Target, the major strawberry allergen Fra a 1-E: MGVYTYENEFTSDIPAPKLFKAFVLDADNLIPKIAPQAVKCAEILEGDGGPGTIKKITFGEGSHYGYVKHKIHSIDKVNHTYSYSLIEGDALSENIEKIDYETKLVSAPHGGTIIKTTSKYHTKGDVEIKEEHVKAGKEKAAHLFKLIEGYLKDHPSEYN

Starting design, a 91-residue minibinder: SNVASSIFGIEFYFLLFLLMIVKTRSKLTDEEREEFNRIMDEFFYYESLWFEAVENGDDYGELDERLEELEEELFELFNVHKHILSMPRSR

Computed backbone of the complex, before any changes:
């Protein structure tokens, strides 16, 4: 019954082209490798990976939720923008209709990248989302980002 | 080249976490919701301390133990699975 918009921002010393390759272009391979308890695999159901593509992401073993499906709306390799929607999954059926995501990577003045994200949660009925839960979720996202960033720093020859 | 990946790592964990919170709370009575919120608030407090300790190179063993206790409590009382609740902390 509403739309909840959340914005988040991360910074990194890693240049935007490298982050975009890892986080946007190859995340389906990278994330299951470094966080297999969260994501078991990702697979393309329709499309070629560009706009209109539908992906199924299967969660790690023991997950209550099973899977989600993403629909890709846009990928801009020049301006480093990416948008998609979470359109299906066990967790969505009762409370959330869909979630829209947008990401933009901006090169920082002294090198590195500013990563700007926006998400929109489209809810069914009355759903209370508390500020402390949003804050905690943002902290978890920052931790995952640091894990991925650490992987890239430990593997400097990848995604160049 | 055909690039098929998405950036679900950053927002994906946030997504799973919020969906778990919303779904769990929607099934609860007001009294159960109060208890759930109390335990979740305590989990967030210790998790924040854990992130800080790791970042600073401080000892986090007691924080790990407390977080495990809270994860078990959330699973037993509310069927909250720890792999959605917690990103891999050290494993």

The site lies between the target's strands and helices. It is lined with aromatic and aliphatic side chains, including Phe23, Phe59, Tyr101, Tyr121 and Phe145. The binder sets its first helix into this space, while its second helix meets a more polar stretch of target helix around His133, Glu139 and Lys140. All structures and binding effects here are computed predictions, not experimental findings. Each design is compared with the reference, the best design so far, which is initially the starting sequence.

L85I, compared with the reference, is predicted to reduce affinity. Leu85, in the binder's C-terminal loop, makes a backbone hydrogen bond to target Lys140, and the variant cannot be placed reliably. Isoleucine branches closer to the backbone and may disfavor the loop shape that this bond needs.

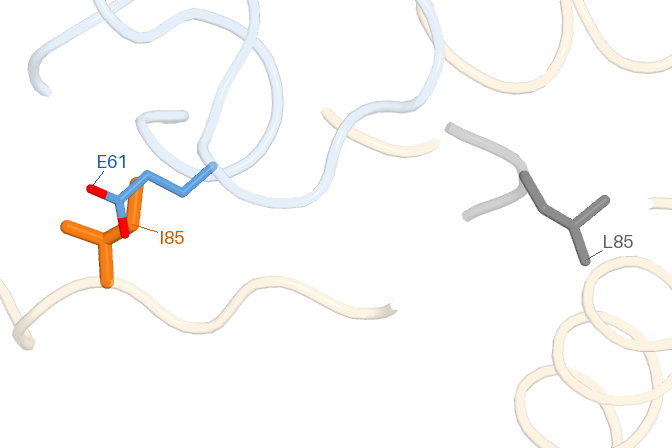
L85I near target Glu61, overlaid on the reference pose, with the old side chain gray, the new one orange and the target residue blue. Throughout, dashed lines are the polar contacts of just the one model drawn; the text follows the consensus of the predictions, so the two can differ.

My read on H81V is a probable loss in predicted affinity. His81, in the same binder loop, hydrogen-bonds to the backbone of target Gly62 and rests against target His64. A valine side chain cannot make that bond, which may be why this design finds no settled position.

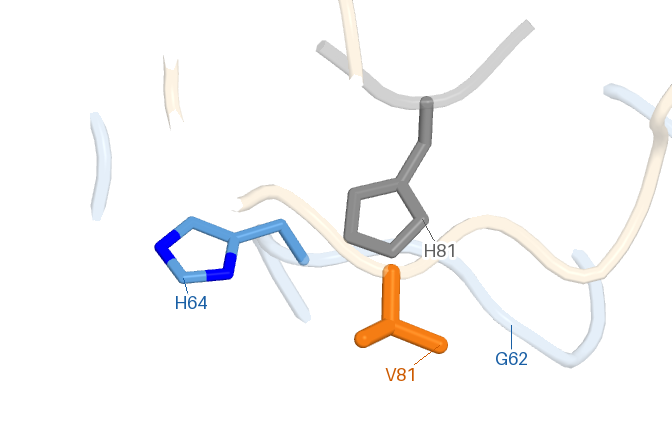
H81V overlaid on the reference pose, beside target Gly62 and His64.

With S48D, modelled affinity is about the same, and the reference stays. Ser48, on the binder's second helix, only grazes target Glu139. Aspartate could bring like charges together, but no clear penalty appears, and the variant's geometry is too uncertain to say why.

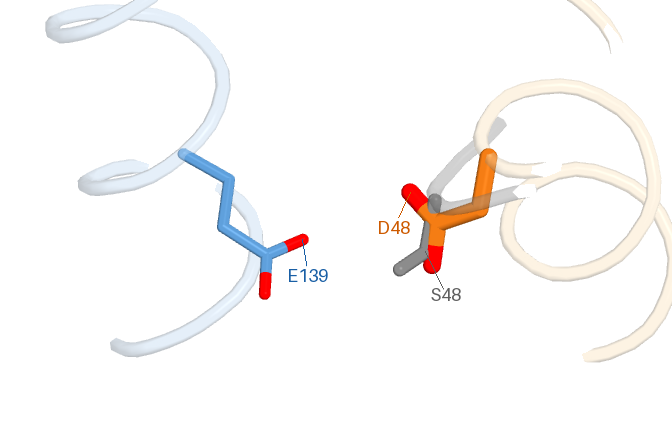
S48D beside target Glu139.

Versus the reference, the F17E variant is expected to be the weaker binder. Phe17, on the binder's first helix, lies across target Ala136, Gly137 and Lys140. Glutamate could in principle pair with the lysine, but no dependable pose emerges. Losing the ring's broad nonpolar cover probably matters more.

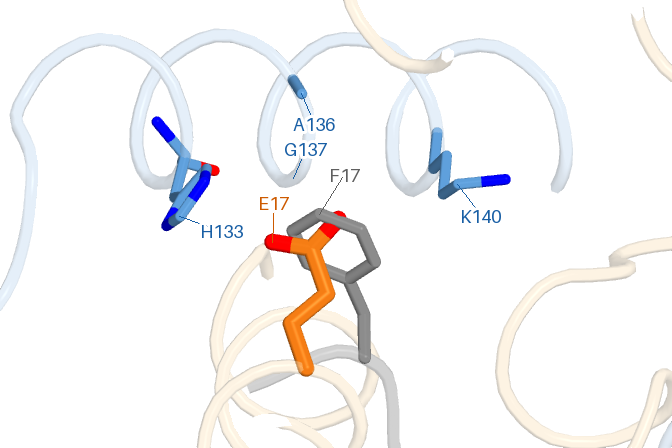
F17E with target His133, Ala136, Gly137 and Lys140.

I84E is predicted to lower affinity relative to the reference. Ile84, in the binder's C-terminal loop, leans on target Tyr65. The variant's placement is unresolved, but a charged carboxylate is plausibly a poor replacement for that nonpolar contact.

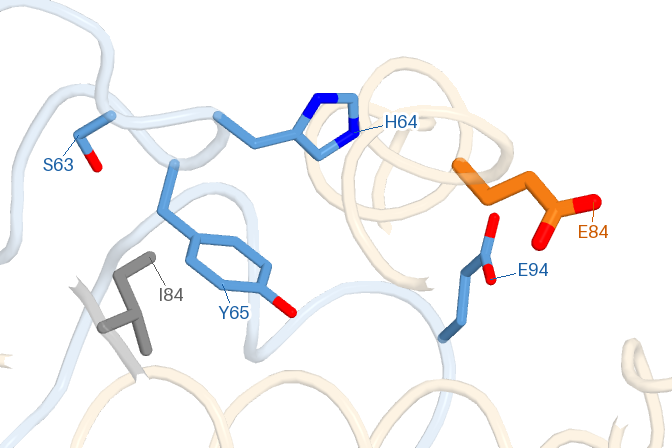
I84E overlaid on the reference pose, near target Ser63, His64, Tyr65 and Glu94.

I read I7L with Y13F as a likely loss in computed affinity. On the binder's first helix, Ile7 contacts target Phe23, Val24 and Tyr82 and shares a backbone hydrogen bond with that phenylalanine, while binder Tyr13 lies against target Lys140. One substitution moves a branch point and the other removes a hydroxyl. The pair gives no trustworthy pose, and this design cannot separate their effects.

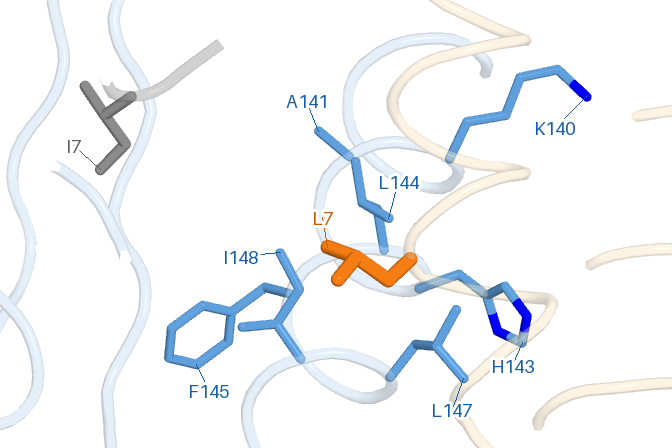
I7L overlaid on the reference pose, with target residues including Ala141, Leu144, Phe145 and Ile148.

With F43L, predicted affinity is diminished versus the reference. Phe43, on the binder's second helix, hardly reaches target Lys140, and the variant has no well-defined placement. The contacts do not explain the loss, though the ring might support the binder's own fold.

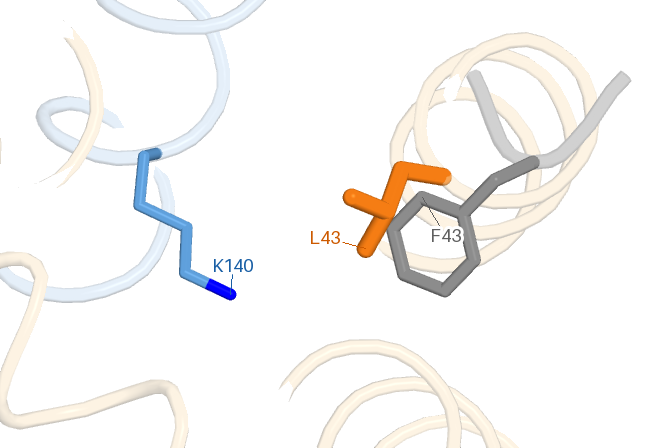
F43L near target Lys140.

Against the reference, the P88Y variant is modelled as the weaker binder. Pro88, near the binder's C terminus, only brushes target Gln37 and His143, and the tyrosine's contacts cannot be assigned. Proline's restraint on the loop may count for more than what it touches.

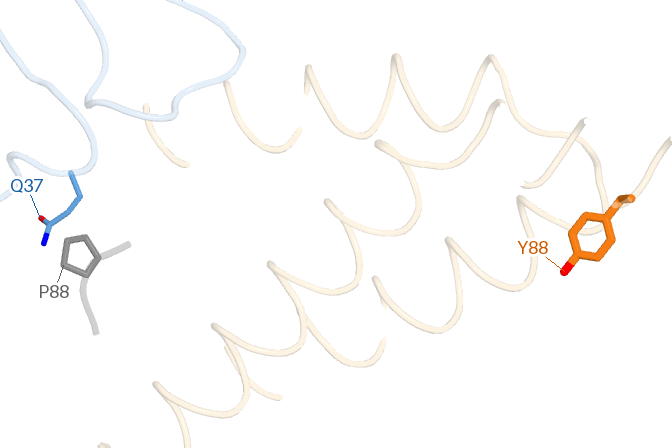
P88Y overlaid on the reference pose, near target Gln37.

L15A, compared with the reference, is predicted to enhance affinity. Leu15, midway along the binder's first helix, presses against target strand residues Ile99, Tyr101 and Tyr121, of which alanine keeps only Tyr121. Elsewhere, binder Met87 gains target His143, and binder Phe8 loses target Ala27 and Asp28. A gain from a smaller side chain suggests that leucine crowds the strands. This design becomes the reference.

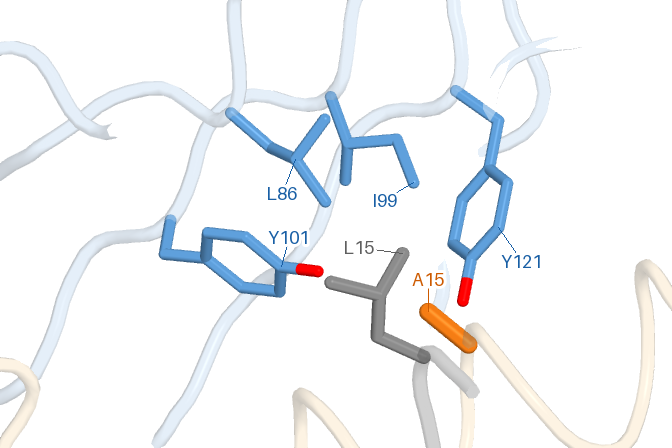
L15A with target Leu86, Ile99, Tyr101 and Tyr121.

My read on F17L is a probable drop in modelled affinity. Binder Phe17 spans target Ala136, Gly137 and Lys140, whereas leucine reaches only the lysine. Binder Phe8 picks up target Ala42, but binder Ile10 and Trp50 lose target Leu144 and His143, respectively. Together with F17E, this suggests that being nonpolar is not enough: a flat ring seems to suit the helix surface that glycine leaves open.

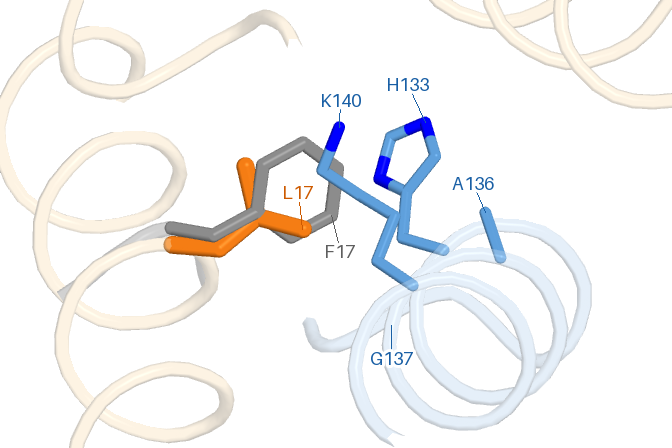
F17L with target His133, Ala136, Gly137 and Lys140.

With L19M and F44Y together, computed affinity is improved over the reference. On the binder's first helix, Leu19 touches target Ala91, Ile96 and Ile99; the more flexible methionine keeps Ile96 and trades the others for Tyr121. On the second helix, binder Tyr44 retains the phenylalanine's contacts with target His133 and Ala136, adds Glu132 and hydrogen-bonds to His133. Other contacts rearrange, with binder Leu18 gaining target Tyr6 and binder Ile7 losing target Val24. Either substitution could account for the gain, and both are carried forward with L15A.

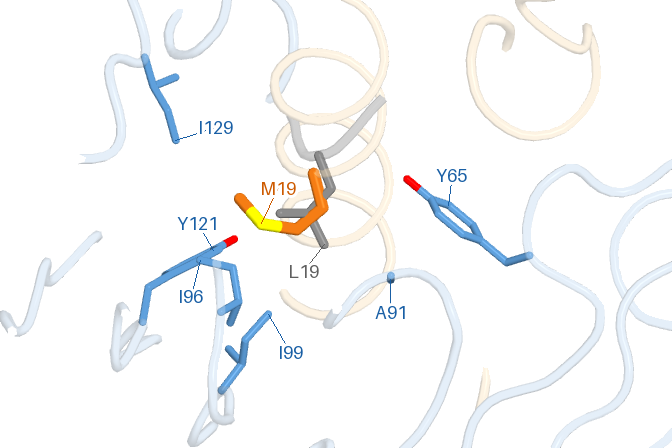
L19M among target Tyr65, Ala91, Ile96, Ile99, Tyr121 and Ile129.

Versus this reference, the I7L variant is predicted to be by far the stronger binder. In the reference, binder Ile7 now sits against target Asp28, Pro32, Ala42 and Ile57. Leucine instead meets target Phe23, Ile115 and Phe145, a wholly nonpolar cluster, and the pose shifts. Binder Val3, Ala4 and Ser6 gain target Tyr65, Leu144 and Ile31, respectively, while binder Phe8 leaves target Ile31 and Val39. Leucine's shape may allow the helix to seat better. The earlier loss with I7L could reflect either Y13F or the different background. This design becomes the reference.

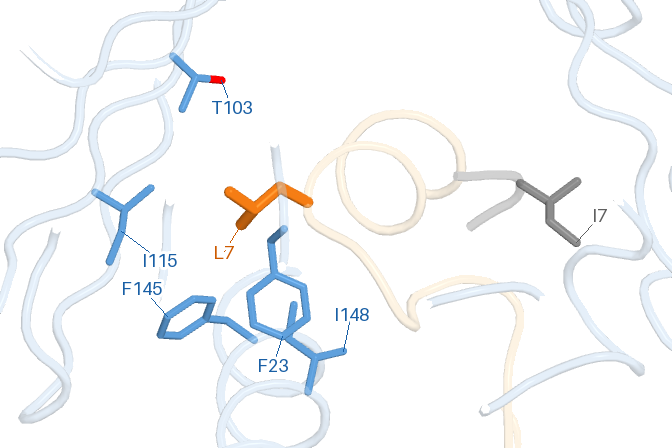
I7L with the old binder overlaid on the new pose, among target Phe23, Thr103, Ile115, Phe145 and Ile148.

F12V with M87D is predicted to reduce affinity sharply. Phe12, on the binder's first helix, contacts target Phe59, Tyr65, Val68 and Ala91, and Met87 in the binder's loop touches target Leu144. The variant cannot be positioned with confidence. Valine may be too short and is a poorer helix former, while aspartate puts charge at a nonpolar contact. Either or both could be responsible.

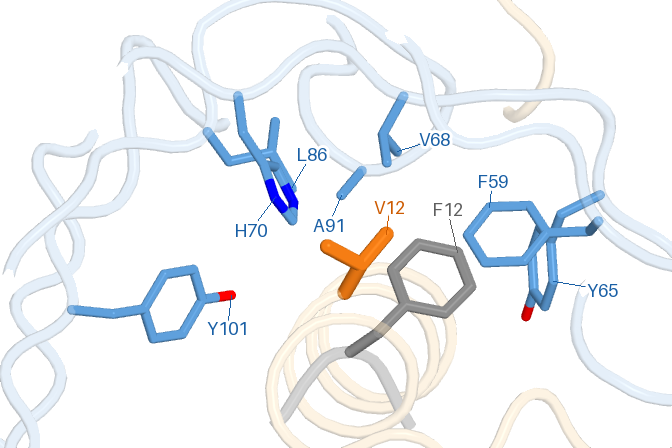
F12V with target residues including Phe59, Tyr65, Val68 and Ala91.

I read D41Y as a large loss in predicted affinity. Asp41, on the binder's second helix, lies close to the like charge of target Glu132, so removing it might seem helpful. Yet the variant yields no reliable pose. The contacts do not account for this result.

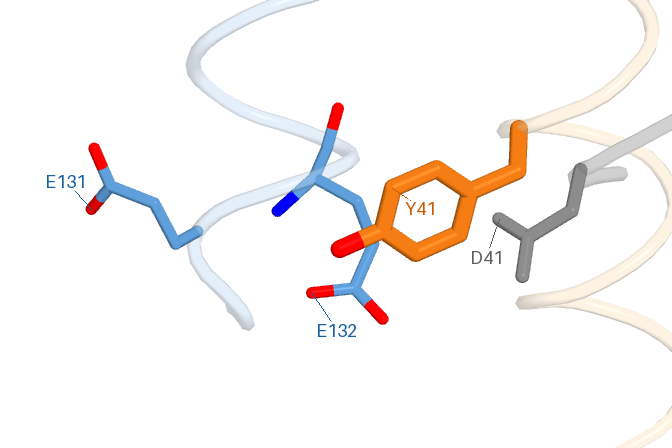
D41Y overlaid on the reference pose, near target Glu131 and Glu132.

With F12L and L16E, modelled affinity rises above that of the reference. Binder Leu12 keeps target Phe59, Tyr65 and Ala91 but gives up Val68. One helical turn along, binder Leu16 touches target Tyr65 and Ala91; glutamate loses the alanine but stays against the tyrosine and adds a hydrogen bond to it. Binder Met19 gains target Ser93, and binder Val3 loses target Tyr65. The new bond may help while leucine preserves most of the packing, but neither substitution is tested alone. Both are kept.

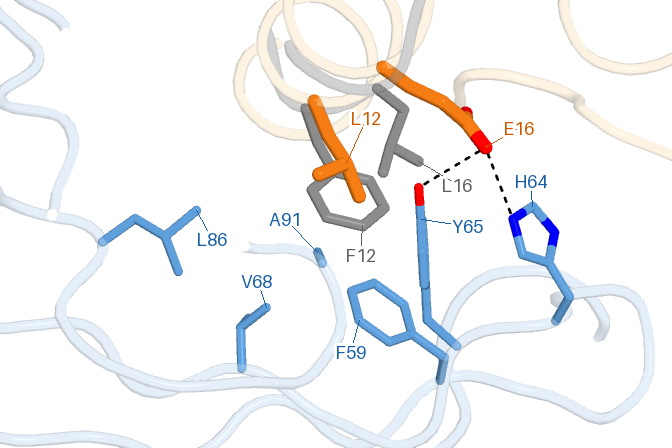
F12L and L16E with target Phe59, His64, Tyr65, Val68, Leu86 and Ala91.

The best design overall carries I7L, F12L, L15A, L16E, L19M and F44Y. Its interface is modelled with confidence, and it is predicted to bind far better than the starting design.

Final sequence: SNVASSLFGIELYFAEFLMMIVKTRSKLTDEEREEFNRIMDEFYYYESLWFEAVENGDDYGELDERLEELEEELFELFNVHKHILSMPRSR

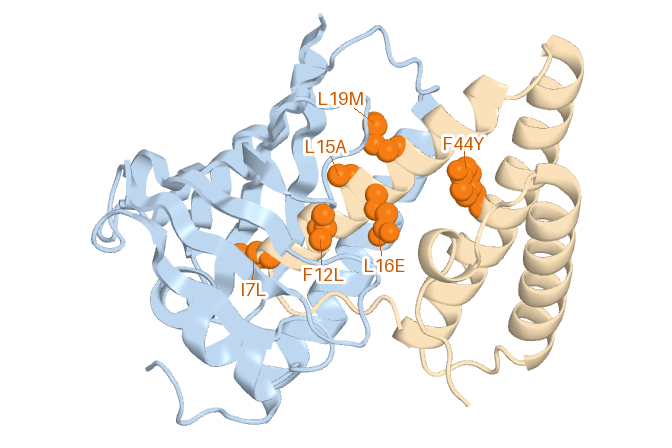
The final complex, with the target pale blue, the binder pale orange and the side chains that differ from the start as orange spheres.

For this target, the predictions favor a largely nonpolar first helix with carefully sized side chains. Binder position 7 suits leucine against target Phe23 and Phe145, at least alongside the other retained substitutions. Position 15 suits a small alanine against target Tyr121, and position 17 a phenylalanine over target Gly137 and Lys140. Paired substitutions give less direct support to binder Leu12 by target Phe59 and binder Met19 by target Ile96, and to hydrogen bonds from binder Glu16 and Tyr44 to target Tyr65 and His133. Binder Phe8, Ile10, Phe14, Leu18 and Phe51 supply further packing, binder Glu11 hydrogen-bonds to target Thr117, and binder Glu47 forms a salt bridge with target Lys140, though none of these is varied.

The predictions also favor keeping the binder's Phe43 and its loop residues His81, Ile84, Leu85 and Pro88 over the replacements tried. They argue against glutamate or leucine at binder position 17, and most strongly against D41Y and the combination of F12V with M87D.